An arginine on one helix of a MarR family winged helix-turn-helix transcriptional regulator from Streptomyces offered a binder two things: a long stem to lie against and a positive tip to pair with. The binder facing it was a 126-residue nanobody, numbered here sequentially rather than by an antibody scheme. All structures were modelled, so every effect on binding is a prediction, not a measurement.

Target: MSGVSEARPSQSIGHVAAGLVACLPALNRSIERGIAGQLPYPKLPERQLALLQYVAEHDGATVHKAAGALRMMPNNVSALVTRLTEAGLLERHQDDTDRRVAHLRVTAKARQRISEVEDIAAAQLASALRTLTDGDLEALGSALGALEALTRRLRDHCA

Starting nanobody: QVQLVESGGGLVQPGGSLRLSCAASGSDFRDVDMGWYRQAPGKQRELVAHITSRGSAFYADSVKGRFTISRDNAKNTVYLQMNSLKPEDTAVYYCNEYRRLPSGRLIRSGLLTDSWGQGTQVTVSS

Folding the sequences together gives this model.
Amino acid sequence: MSGVSEARPSQSIGHVAAGLVACLPALNRSIERGIAGQLPYPKLPERQLALLQYVAEHDGATVHKAAGALRMMPNNVSALVTRLTEAGLLERHQDDTDRRVAHLRVTAKARQRISEVEDIAAAQLASALRTLTDGDLEALGSALGALEALTRRLRDHCA
Amino acid sequence: QVQLVESGGGLVQPGGSLRLSCAASGSDFRDVDMGWYRQAPGKQRELVAHITSRGSAFYADSVKGRFTISRDNAKNTVYLQMNSLKPEDTAVYYCNEYRRLPSGRLIRSGLLTDSWGQGTQVTVSS
């Protein structure tokens, strides 16, 4: 019968979108649950951790840049910075030319806490990935670039 | 595949100094962050110092002012200069490499091999 190739017009946008909506939150919840179960201390509130991760990735970021990236009001980010500084997880460094501007840097304590969380998550993922077929693992590996590109497009679209 | 070889450990008196080296091979050293961890018997491994690919450095409070991390990208080597050593600094010291993912997040390279490097022993005896 059909000479139709299984490489036919790509999977529909609707199908892929529905799949991502269904699977990404479930995957994230499984990872988060594993982290919480293995940390020797309480996990930081989500917004505090997000700010730390952003600053670790963007050493020297300003409150304004962090607020934009995290989609938070600058006043709320400033409050988080104060709390994290008091906890020894962030440092403020005043801009040489504008005293109202501070550049943020994570401390070694924060770097280690971020690394511990990431190590736990990666180890759990690695353990689960070892149980997959070689084909599934290869498919996931091939998809990473596309997921990154999608993430960038979603960020740009909301700008 | 990345191989990390730590060296420079030894026995030293309190107040003494040592310089640890970590030679990396099989990686693009200029694009990675490097770190030094230590682990004393029966204790958890702790981050001692971290240096970004751009040269910014971070230190644990217990070693600030005494230890200095540096990198030589031409030799694919990271160093830890340890001054004013104390008995509490006695541990096996491990270097590690962090790869930056496309998202900007860092992941420890040794995680993929389920192992840390062999490390180098530092003993500070009174």
């Amino acid at each position: 019968m059909s000479g139709v190739s299984e490489a036919r017009p790509s999977q529909s946008i609707g199908h892929v979108a529905a799949g991502l909506v269904a699977c990404l939150p479930a995957l994230n919840r499984s990872i988060e649950r594993g982290i919480a179960g293995q940390l020797p201390y309480p996990k930081l509130p989500e917004r505090q951790l997000a700010l730390l991760q952003y600053v670790a990735e963007h050493d020297g970021a300003t409150v304004h840049k962090a607020a934009g990236a995290l989609r938070m009001m600058p006043n709320n980010v400033s409050a988080l910075v104060t709390r994290l500084t008091e906890a020894g997880l962030l440092e403020r460094h005043q801009d040489d030319t504008d005293r109202r501007v501070a550049h943020l840097r994570v401390t070694a304590k924060a770097r280690q806490r971020i690394s511990e969380v990431e190590d736990i998550a990666a180890a759990q993922l690695a353990s689960a990935l070892r149980t997959l077929t070689d084909g599934d693992l290869e498919a996931l590996g091939s998809a990473l670039g596309a997921l990154e590109a999608l993430t960038r497009r979603l960020r740009d679209h909301c700008a | 595949q990345v191989q990390l070889v730590e060296s420079g450990g030894g026995l030293v008196q309190p107040g003494g100094s040592l310089r640890l080296s970590c030679a990396a091979s099989g990686s693009d050293f200029r694009d990675v962050d490097m770190g030094w961890y230590r682990q004393a018997p029966g204790k958890q491994r702790e981050l001692v110092a971290h240096i970004t690919s751009r040269g910014s450095a971070f230190y644990a409070d217990s070693v600030k002012g005494r230890f200095t991390i540096s990198r030589d990208n031409a030799k694919n080597t990271v160093y830890l200069q340890m001054n004013s050593l104390k008995p509490e600094d006695t541990a096996v010291y491990y270097c590690n490499e962090y790869r930056r993912l496309p998202s900007g997040r860092l992941i420890r390279s040794g995680l993929l091999t389920d192992s840390w490097g062999q490390g180098t022993q530092v003993t500070v005896s009174s």

Each mutant was built on the working design, the best one so far, and compared with it. Mutated residues always belonged to the binder.

The first mutant combined p.Thr52Ser in CDR2 with p.Leu101Thr and p.Leu112Pro in CDR3. Of the old residues, only Leu112 reached the target, grazing Arg130. Following these mutations, the complex showed essentially unchanged predicted binding. Pro112 rested against target Asp119, while binder Arg105 lost a hydrogen bond to target Gln53. Gains and losses may have cancelled, and the starting design stayed.

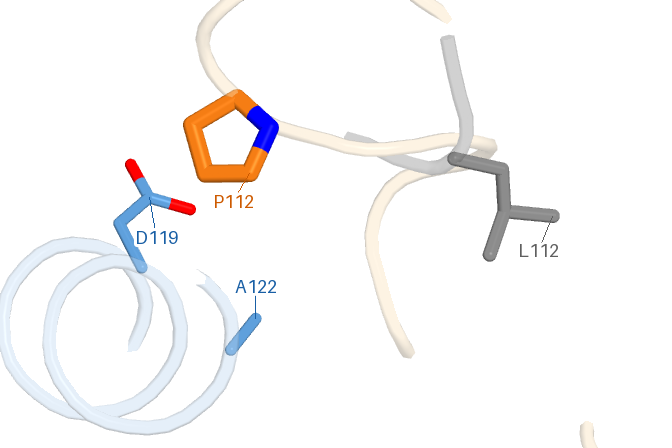
p.Leu112Pro near target Asp119 and Ala122, with the old binder laid onto the new pose, the old side chain gray, the new one orange and target residues blue. In every panel, a dashed line is a polar contact in that particular model; the description keeps to bonds found in a majority of the models.

Next came p.Tyr98Trp, at a CDR3 tyrosine that only brushed target Ser115. Predicted binding was enhanced, making this the working design. Trp98 hydrogen-bonded to Ser115, and binder His50 gained a hydrogen bond to target Arg111. The larger ring, with its NH donor, probably reached the serine more easily.

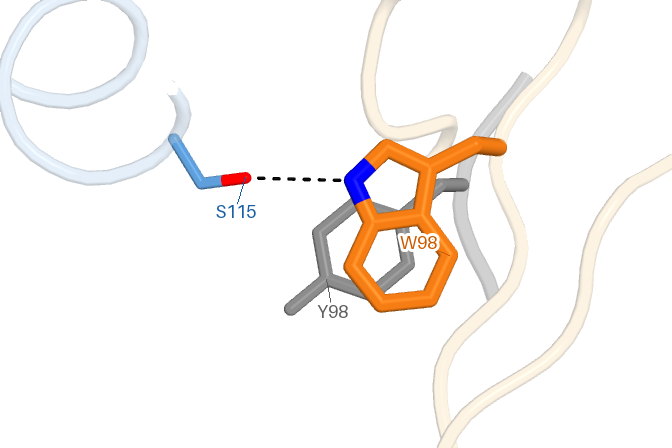
p.Tyr98Trp beside target Ser115.

The pair p.Leu101Met and p.Arg108Tyr replaced a leucine skimming target Glu148 and an arginine salt-bridged to target Asp119. The predicted hold was far looser. The model could not place this binder reliably, leaving no contacts to read, though removing a positive charge from an acidic patch was a plausible cause.

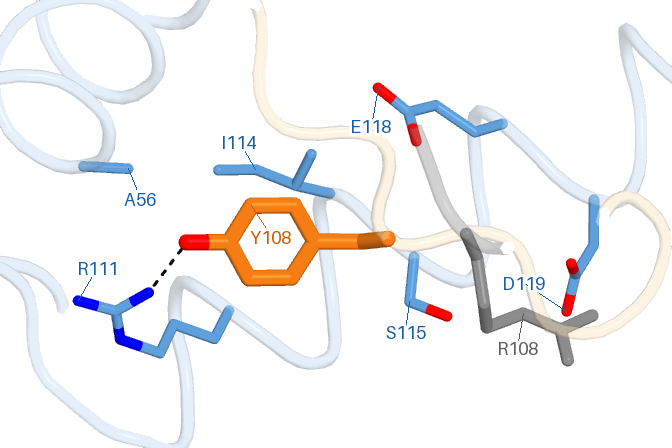
p.Arg108Tyr with target residues including Ser115, Glu118 and Asp119.

Another CDR3 mutant carried p.Ser103Asp, p.Ile107Leu and p.Leu111Asp. Ser103's backbone had hydrogen-bonded to target Arg155, Ile107 had grazed target Glu118, and Leu111 had lain against target Asp119 and Ala122. In prediction, this looked like a much worse binder, and no trustworthy pose emerged. The added negative charges may have been repelled by this acidic surface.

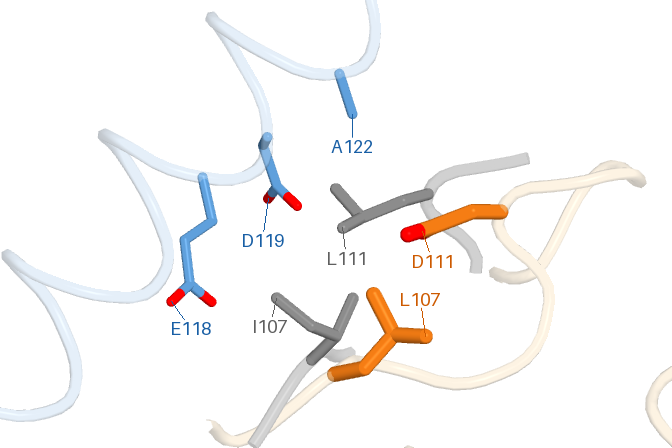
p.Leu111Asp and p.Ile107Leu with target Glu118, Asp119 and Ala122.

Then p.Ser56Asn and p.Phe58Asp in CDR2 joined p.Leu106Met in CDR3. Ser56 had lightly touched the target's Asp59 and Arg105, Phe58 had leaned on both and on Arg111, and Leu106 had brushed its Glu57, Arg111 and Glu118. This mutant likely bound more tightly, the model suggested, and all three mutations were carried forward.

Asp58 formed a salt bridge with target Arg111 and a hydrogen bond to the backbone of target Ala108. Asn56 and binder Thr52 hydrogen-bonded to target Asp59, while Met106 settled against target Glu57 and bonded to it through the backbone. Better matching of polar groups probably helped, although no single mutation could take the credit.

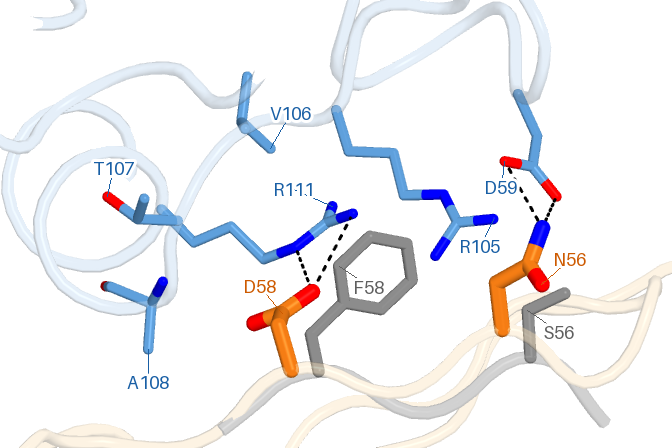
p.Phe58Asp and p.Ser56Asn with target residues including Asp59, Arg105, Ala108 and Arg111.

The mutations p.Leu101Ser and p.Leu111Gly removed leucines that rested, respectively, on target Glu148 and on target Glu118 and Ala122. Following them, the complex showed impaired predicted binding. Ser101 found no stable partner, and Gly111 only skimmed target Asp119. Lost nonpolar contact was a likely cost.

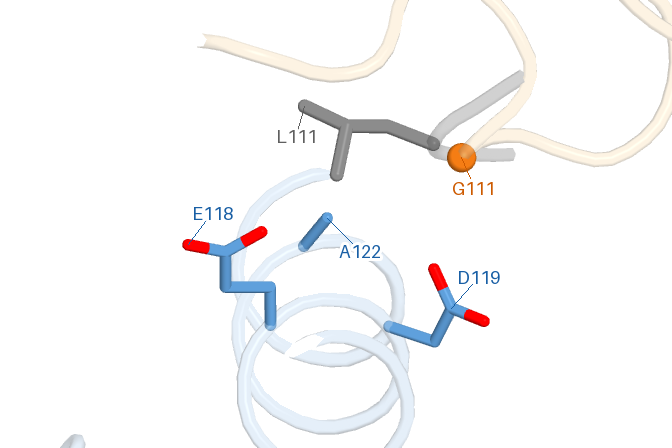
p.Leu111Gly with target Glu118, Asp119 and Ala122.

A related mutant paired p.Leu101Ser with p.Leu112Ser, replacing leucines that lay against target Glu148 and Ala122, respectively. Computed binding was enhanced, and both serines entered the working design. Ser112 made no lasting contact, but Ser101 and neighboring Ser103 hydrogen-bonded to Glu148, and Ser103 also nestled against target Thr151. Small hydroxyl side chains seemed to suit the carboxylate. Since both mutants shared Ser101, the previous setback probably owed more to Gly111.

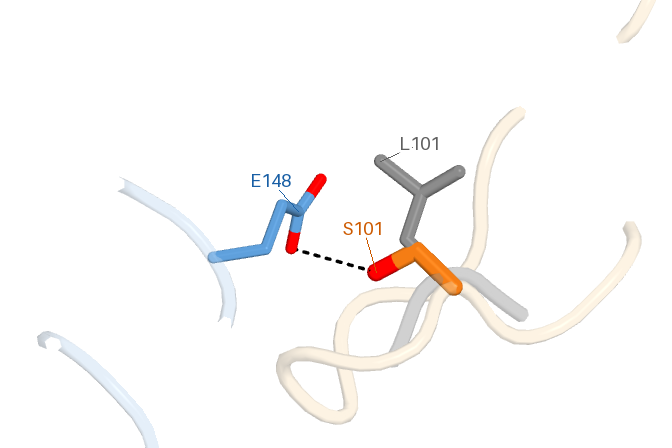
p.Leu101Ser beside target Glu148.

In CDR2, p.Arg54Ile and p.Asp58Tyr replaced an arginine resting on target Asp59 and the aspartate paired with target Arg111 and Ala108. The modelled grip was far looser. Tyr58 hydrogen-bonded to the target's Asp59 and Arg105 and spread over nearby residues, but the salt bridge was gone, and both Ile54 and binder Thr52 lost touch with Asp59. Broader contact apparently could not replace those pairings.

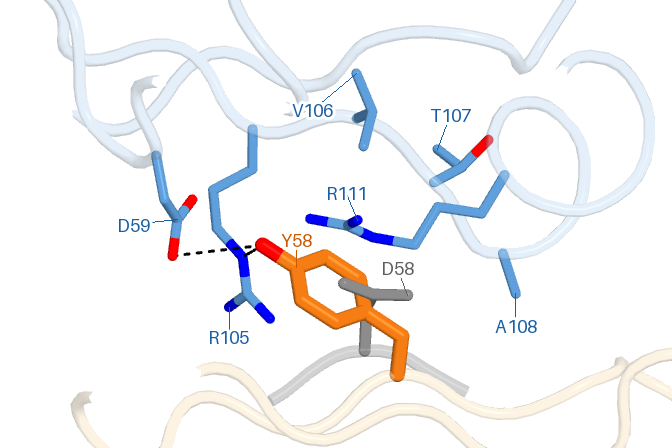
p.Asp58Tyr with target residues including Asp59, Arg105, Thr107 and Arg111.

On its own, p.Asp58Leu changed that same partner of target Arg111 and Ala108. This variant was predicted to be a much worse binder. Leu58 still lay against Arg111 but could form neither the salt bridge nor the hydrogen bond, and binder His50 lost its bond to Arg111 too. Leucine roughly shares aspartate's branched shape, so the carboxylate was probably what mattered.

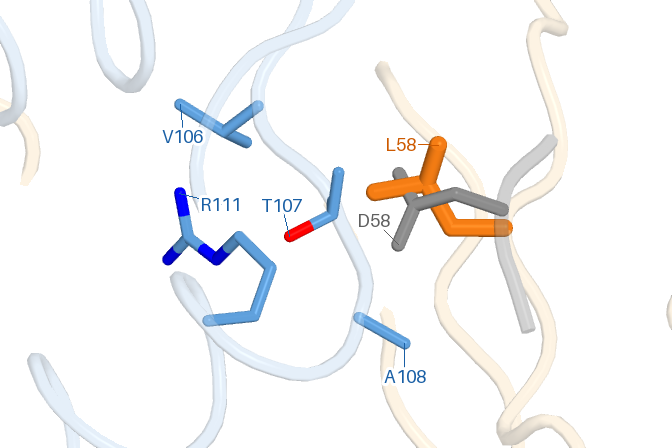
p.Asp58Leu with target Val106, Thr107, Ala108 and Arg111.

The next mutant carried p.Thr52Val, p.Arg100Lys and p.Arg108Tyr. Thr52 had hydrogen-bonded to target Asp59, Arg100 to the backbone of target Glu57, and Arg108 had salt-bridged to target Glu118 and Asp119 while touching Ser115. Binding was likely far weaker, by the model's estimate. Val52 and Tyr108 stayed against Asp59 and Ser115 without those polar links, and Lys100 had no steady partner. Any of these losses could have contributed.

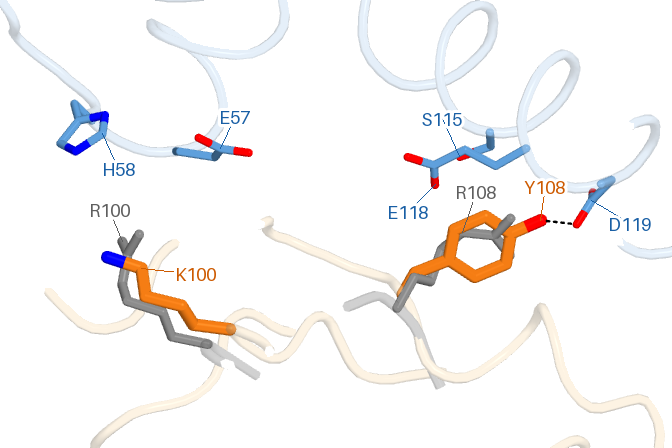
p.Arg108Tyr and p.Arg100Lys with target residues including Glu57, Ser115, Glu118 and Asp119.

With p.Ser101Asn and p.Pro102Tyr, both mutations fell beside target Glu148, which the serine had hydrogen-bonded and the proline had rested on. The complex showed impaired predicted binding. Tyr102 bonded to Glu148 and the backbone of target Leu144 and Gly145, but Asn101 only grazed Glu148 and binder Ser103 lost its bonds to it. The original serines and rigid proline may have fitted better as a unit.

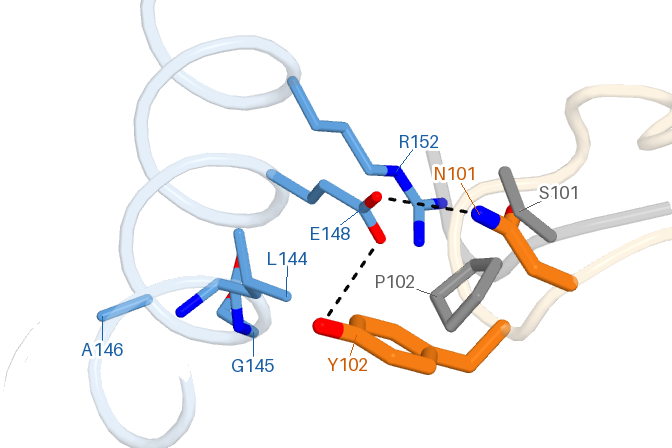
p.Pro102Tyr and p.Ser101Asn with target residues including Leu144, Gly145 and Glu148.

The same neighbors of target Glu148 became p.Ser101Lys and p.Pro102His, alongside p.Tyr59Ile at a CDR2 residue brushing target Ala108. Predicted binding was diminished. Ile59 and His102 kept similar contacts, but Lys101 hardly reached Glu148, and binder Asp58 lost its bond to Ala108. An opposite charge was seemingly no substitute for a well-placed hydroxyl.

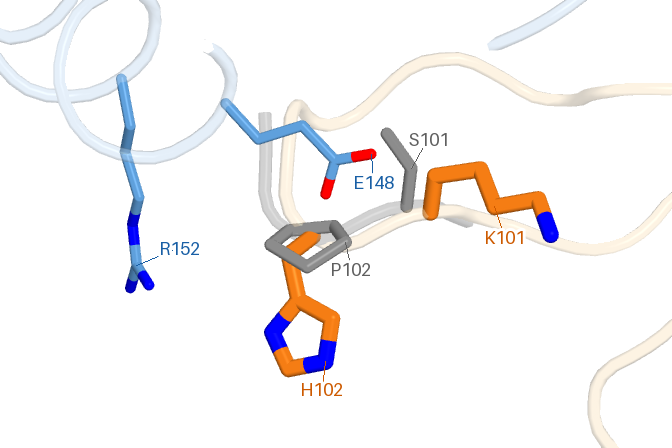
p.Pro102His and p.Ser101Lys with target Glu148 and Arg152.

The single mutation p.Thr52Pro replaced the threonine that touched and hydrogen-bonded to target Asp59. The computed hold was far looser. Pro52 made no stable contact, and binder Arg54 and Asn56 also lost interactions with Asp59. Proline lacks a hydrogen-bond donor and constrains the backbone, so it may have unsettled the whole loop.

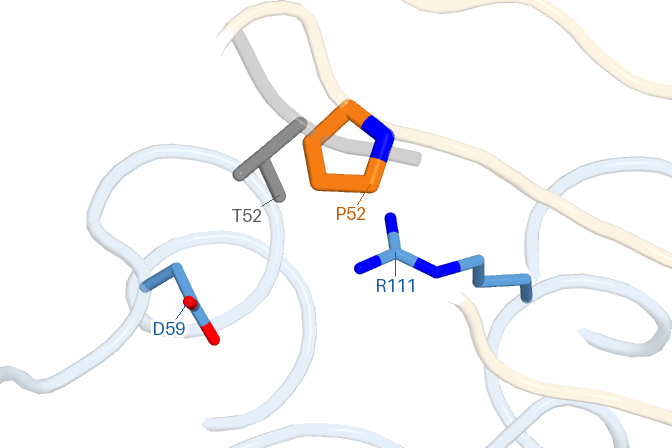
p.Thr52Pro with target Asp59 and Arg111.

Another mutant combined p.Asn56Gly, p.Ser103Gly and p.Leu111Asn. On the target, Asn56 had bonded to Asp59 and Arg105, Ser103 had bonded to Glu148 and Arg155, and Leu111 had covered Glu118 and Ala122. It looked like a much worse binder in the model. Each replacement only grazed its former partners, suggesting that several patches had weakened together.

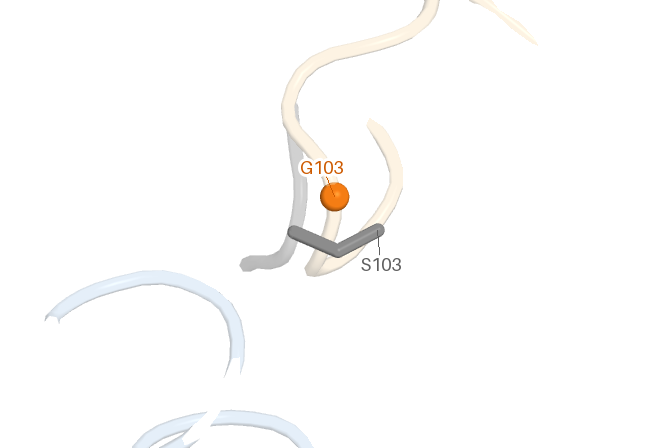
p.Ser103Gly, with the old binder laid onto the new pose and no target residue close enough to draw.

The mutations p.Asn56Gln, p.Ser101Asp and p.Leu111Phe altered, in turn, the partners of the target's Asp59 and Arg105, its Glu148, and its Glu118 and Ala122. Predicted binding was far weaker than the working design's. Phe111 kept leucine's contacts, but Gln56 lost the hydrogen bonds, Asp101 had no steady partner, and binder Asp58 sat near the like-charged target Glu91. Glutamine was perhaps too long, and Glu148 may have repelled Asp101.

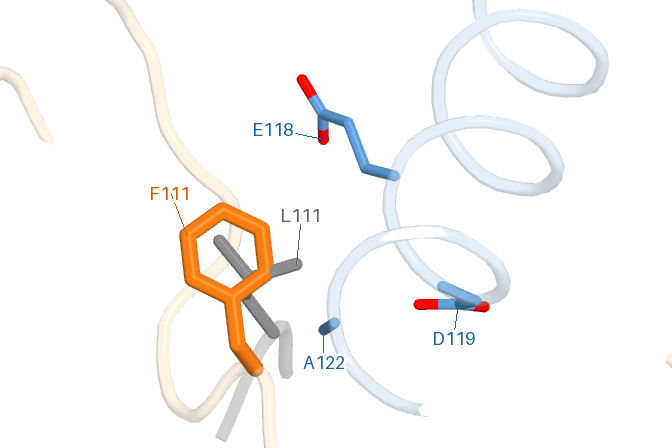
p.Leu111Phe with target Glu118, Asp119 and Ala122.

By itself, p.Ser103Thr added a methyl group to the serine contacting target Glu148, Thr151 and Arg155. Following this mutation, the modelled complex showed impaired binding. Thr103 kept the backbone bond to Arg155 and still touched Glu148, but neither it nor binder Ser101 hydrogen-bonded to that glutamate. Even a small branch apparently disturbed the fit.

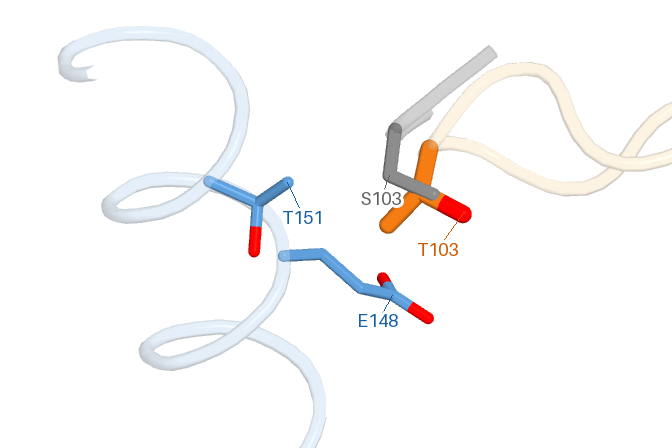
p.Ser103Thr with target Glu148 and Thr151.

That serine was also changed in a mutant carrying p.Arg54Asn, p.Ser103Gly and p.Met106Leu, where Arg54 had rested on target Asp59 and Met106 on target Glu57. Predicted binding was greatly diminished. Asn54 lost contact, Gly103 let go of target Glu148, and Leu106 touched Glu57 without the backbone bond. Losses in both loops probably added up.

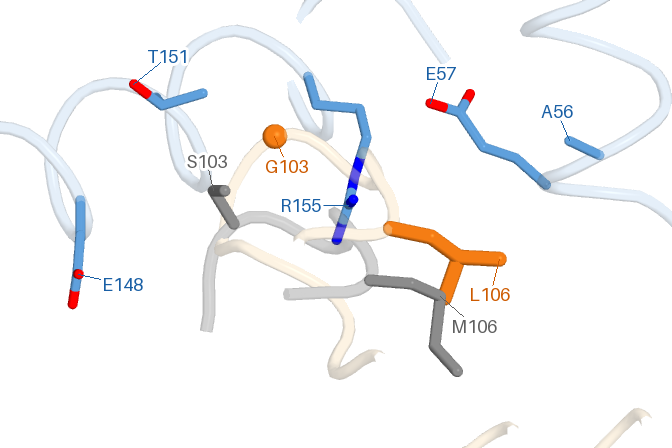
p.Ser103Gly and p.Met106Leu with target residues including Glu57, Glu148, Thr151 and Arg155.

The pair p.Thr52Phe and p.Met106Leu replaced the threonine bonded to target Asp59 and the methionine whose backbone bonded to target Glu57. The expected hold was far looser. Phe52 lay against target Asp59 and Arg111, and Leu106 against Glu57, but both hydrogen bonds vanished, as did binder Asn56's contact with the target's Arg105. The ring may have crowded a spot suited to a small polar residue.

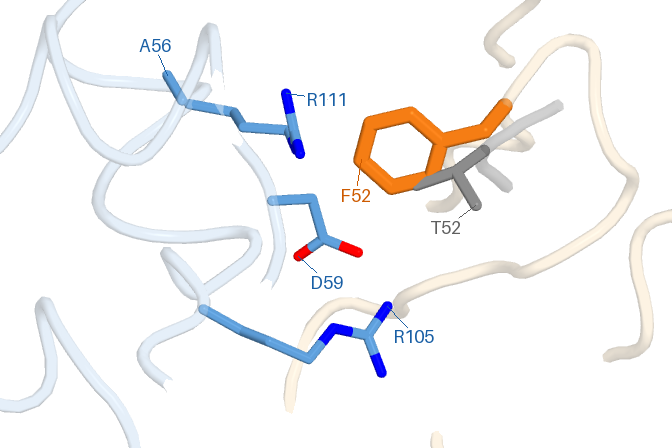
p.Thr52Phe with target residues including Asp59, Arg105 and Arg111.

The best design overall carried p.Ser56Asn, p.Phe58Asp, p.Tyr98Trp, p.Leu101Ser, p.Leu106Met and p.Leu112Ser. It was predicted to bind far better than the starting nanobody, with a confidently modelled interface. Trp98's early hydrogen bond was not among the final contacts, leaving its lasting role unexplained.

Final nanobody: QVQLVESGGGLVQPGGSLRLSCAASGSDFRDVDMGWYRQAPGKQRELVAHITSRGNADYADSVKGRFTISRDNAKNTVYLQMNSLKPEDTAVYYCNEWRRSPSGRMIRSGLSTDSWGQGTQVTVSS

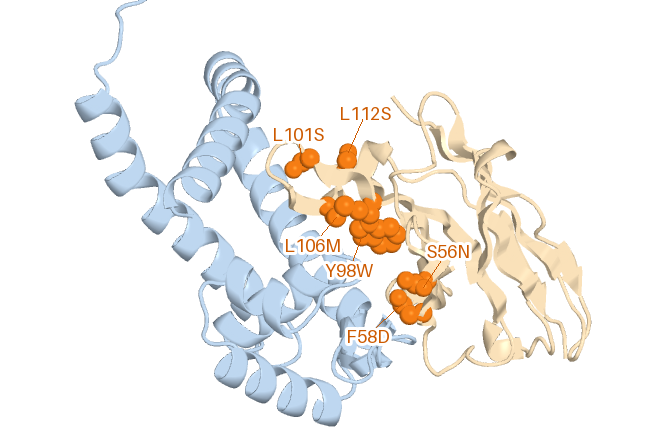
The whole final complex, with the target pale blue, the binder pale orange and side chains that differ from the start shown as orange spheres.

For this target, the predictions favored precisely placed polar groups. Target Arg111 was best served by an aspartate at binder position 58, with His50 and framework Leu47 alongside. The target's Asp59 and Arg105 suited compact hydrogen-bonding residues, binder Thr52 and Asn56, with Arg54 nearby. Target Glu148 suited serines at binder positions 101 and 103, flanking Pro102.

The favored designs also kept binder Arg108 against target Glu118 and Asp119, a leucine at binder position 111 over target Ala122, and binder Arg100, Arg105 and Met106 around target Glu57. Several of these preferences came from combined mutations and were less certain. Single mutations argued most clearly against leucine at binder position 58, proline at 52 and threonine at 103. More broadly, the predictions discouraged adding acids beside the target's acids, trimming contact residues to glycine, and trading an established hydrogen bond or salt bridge for bulk.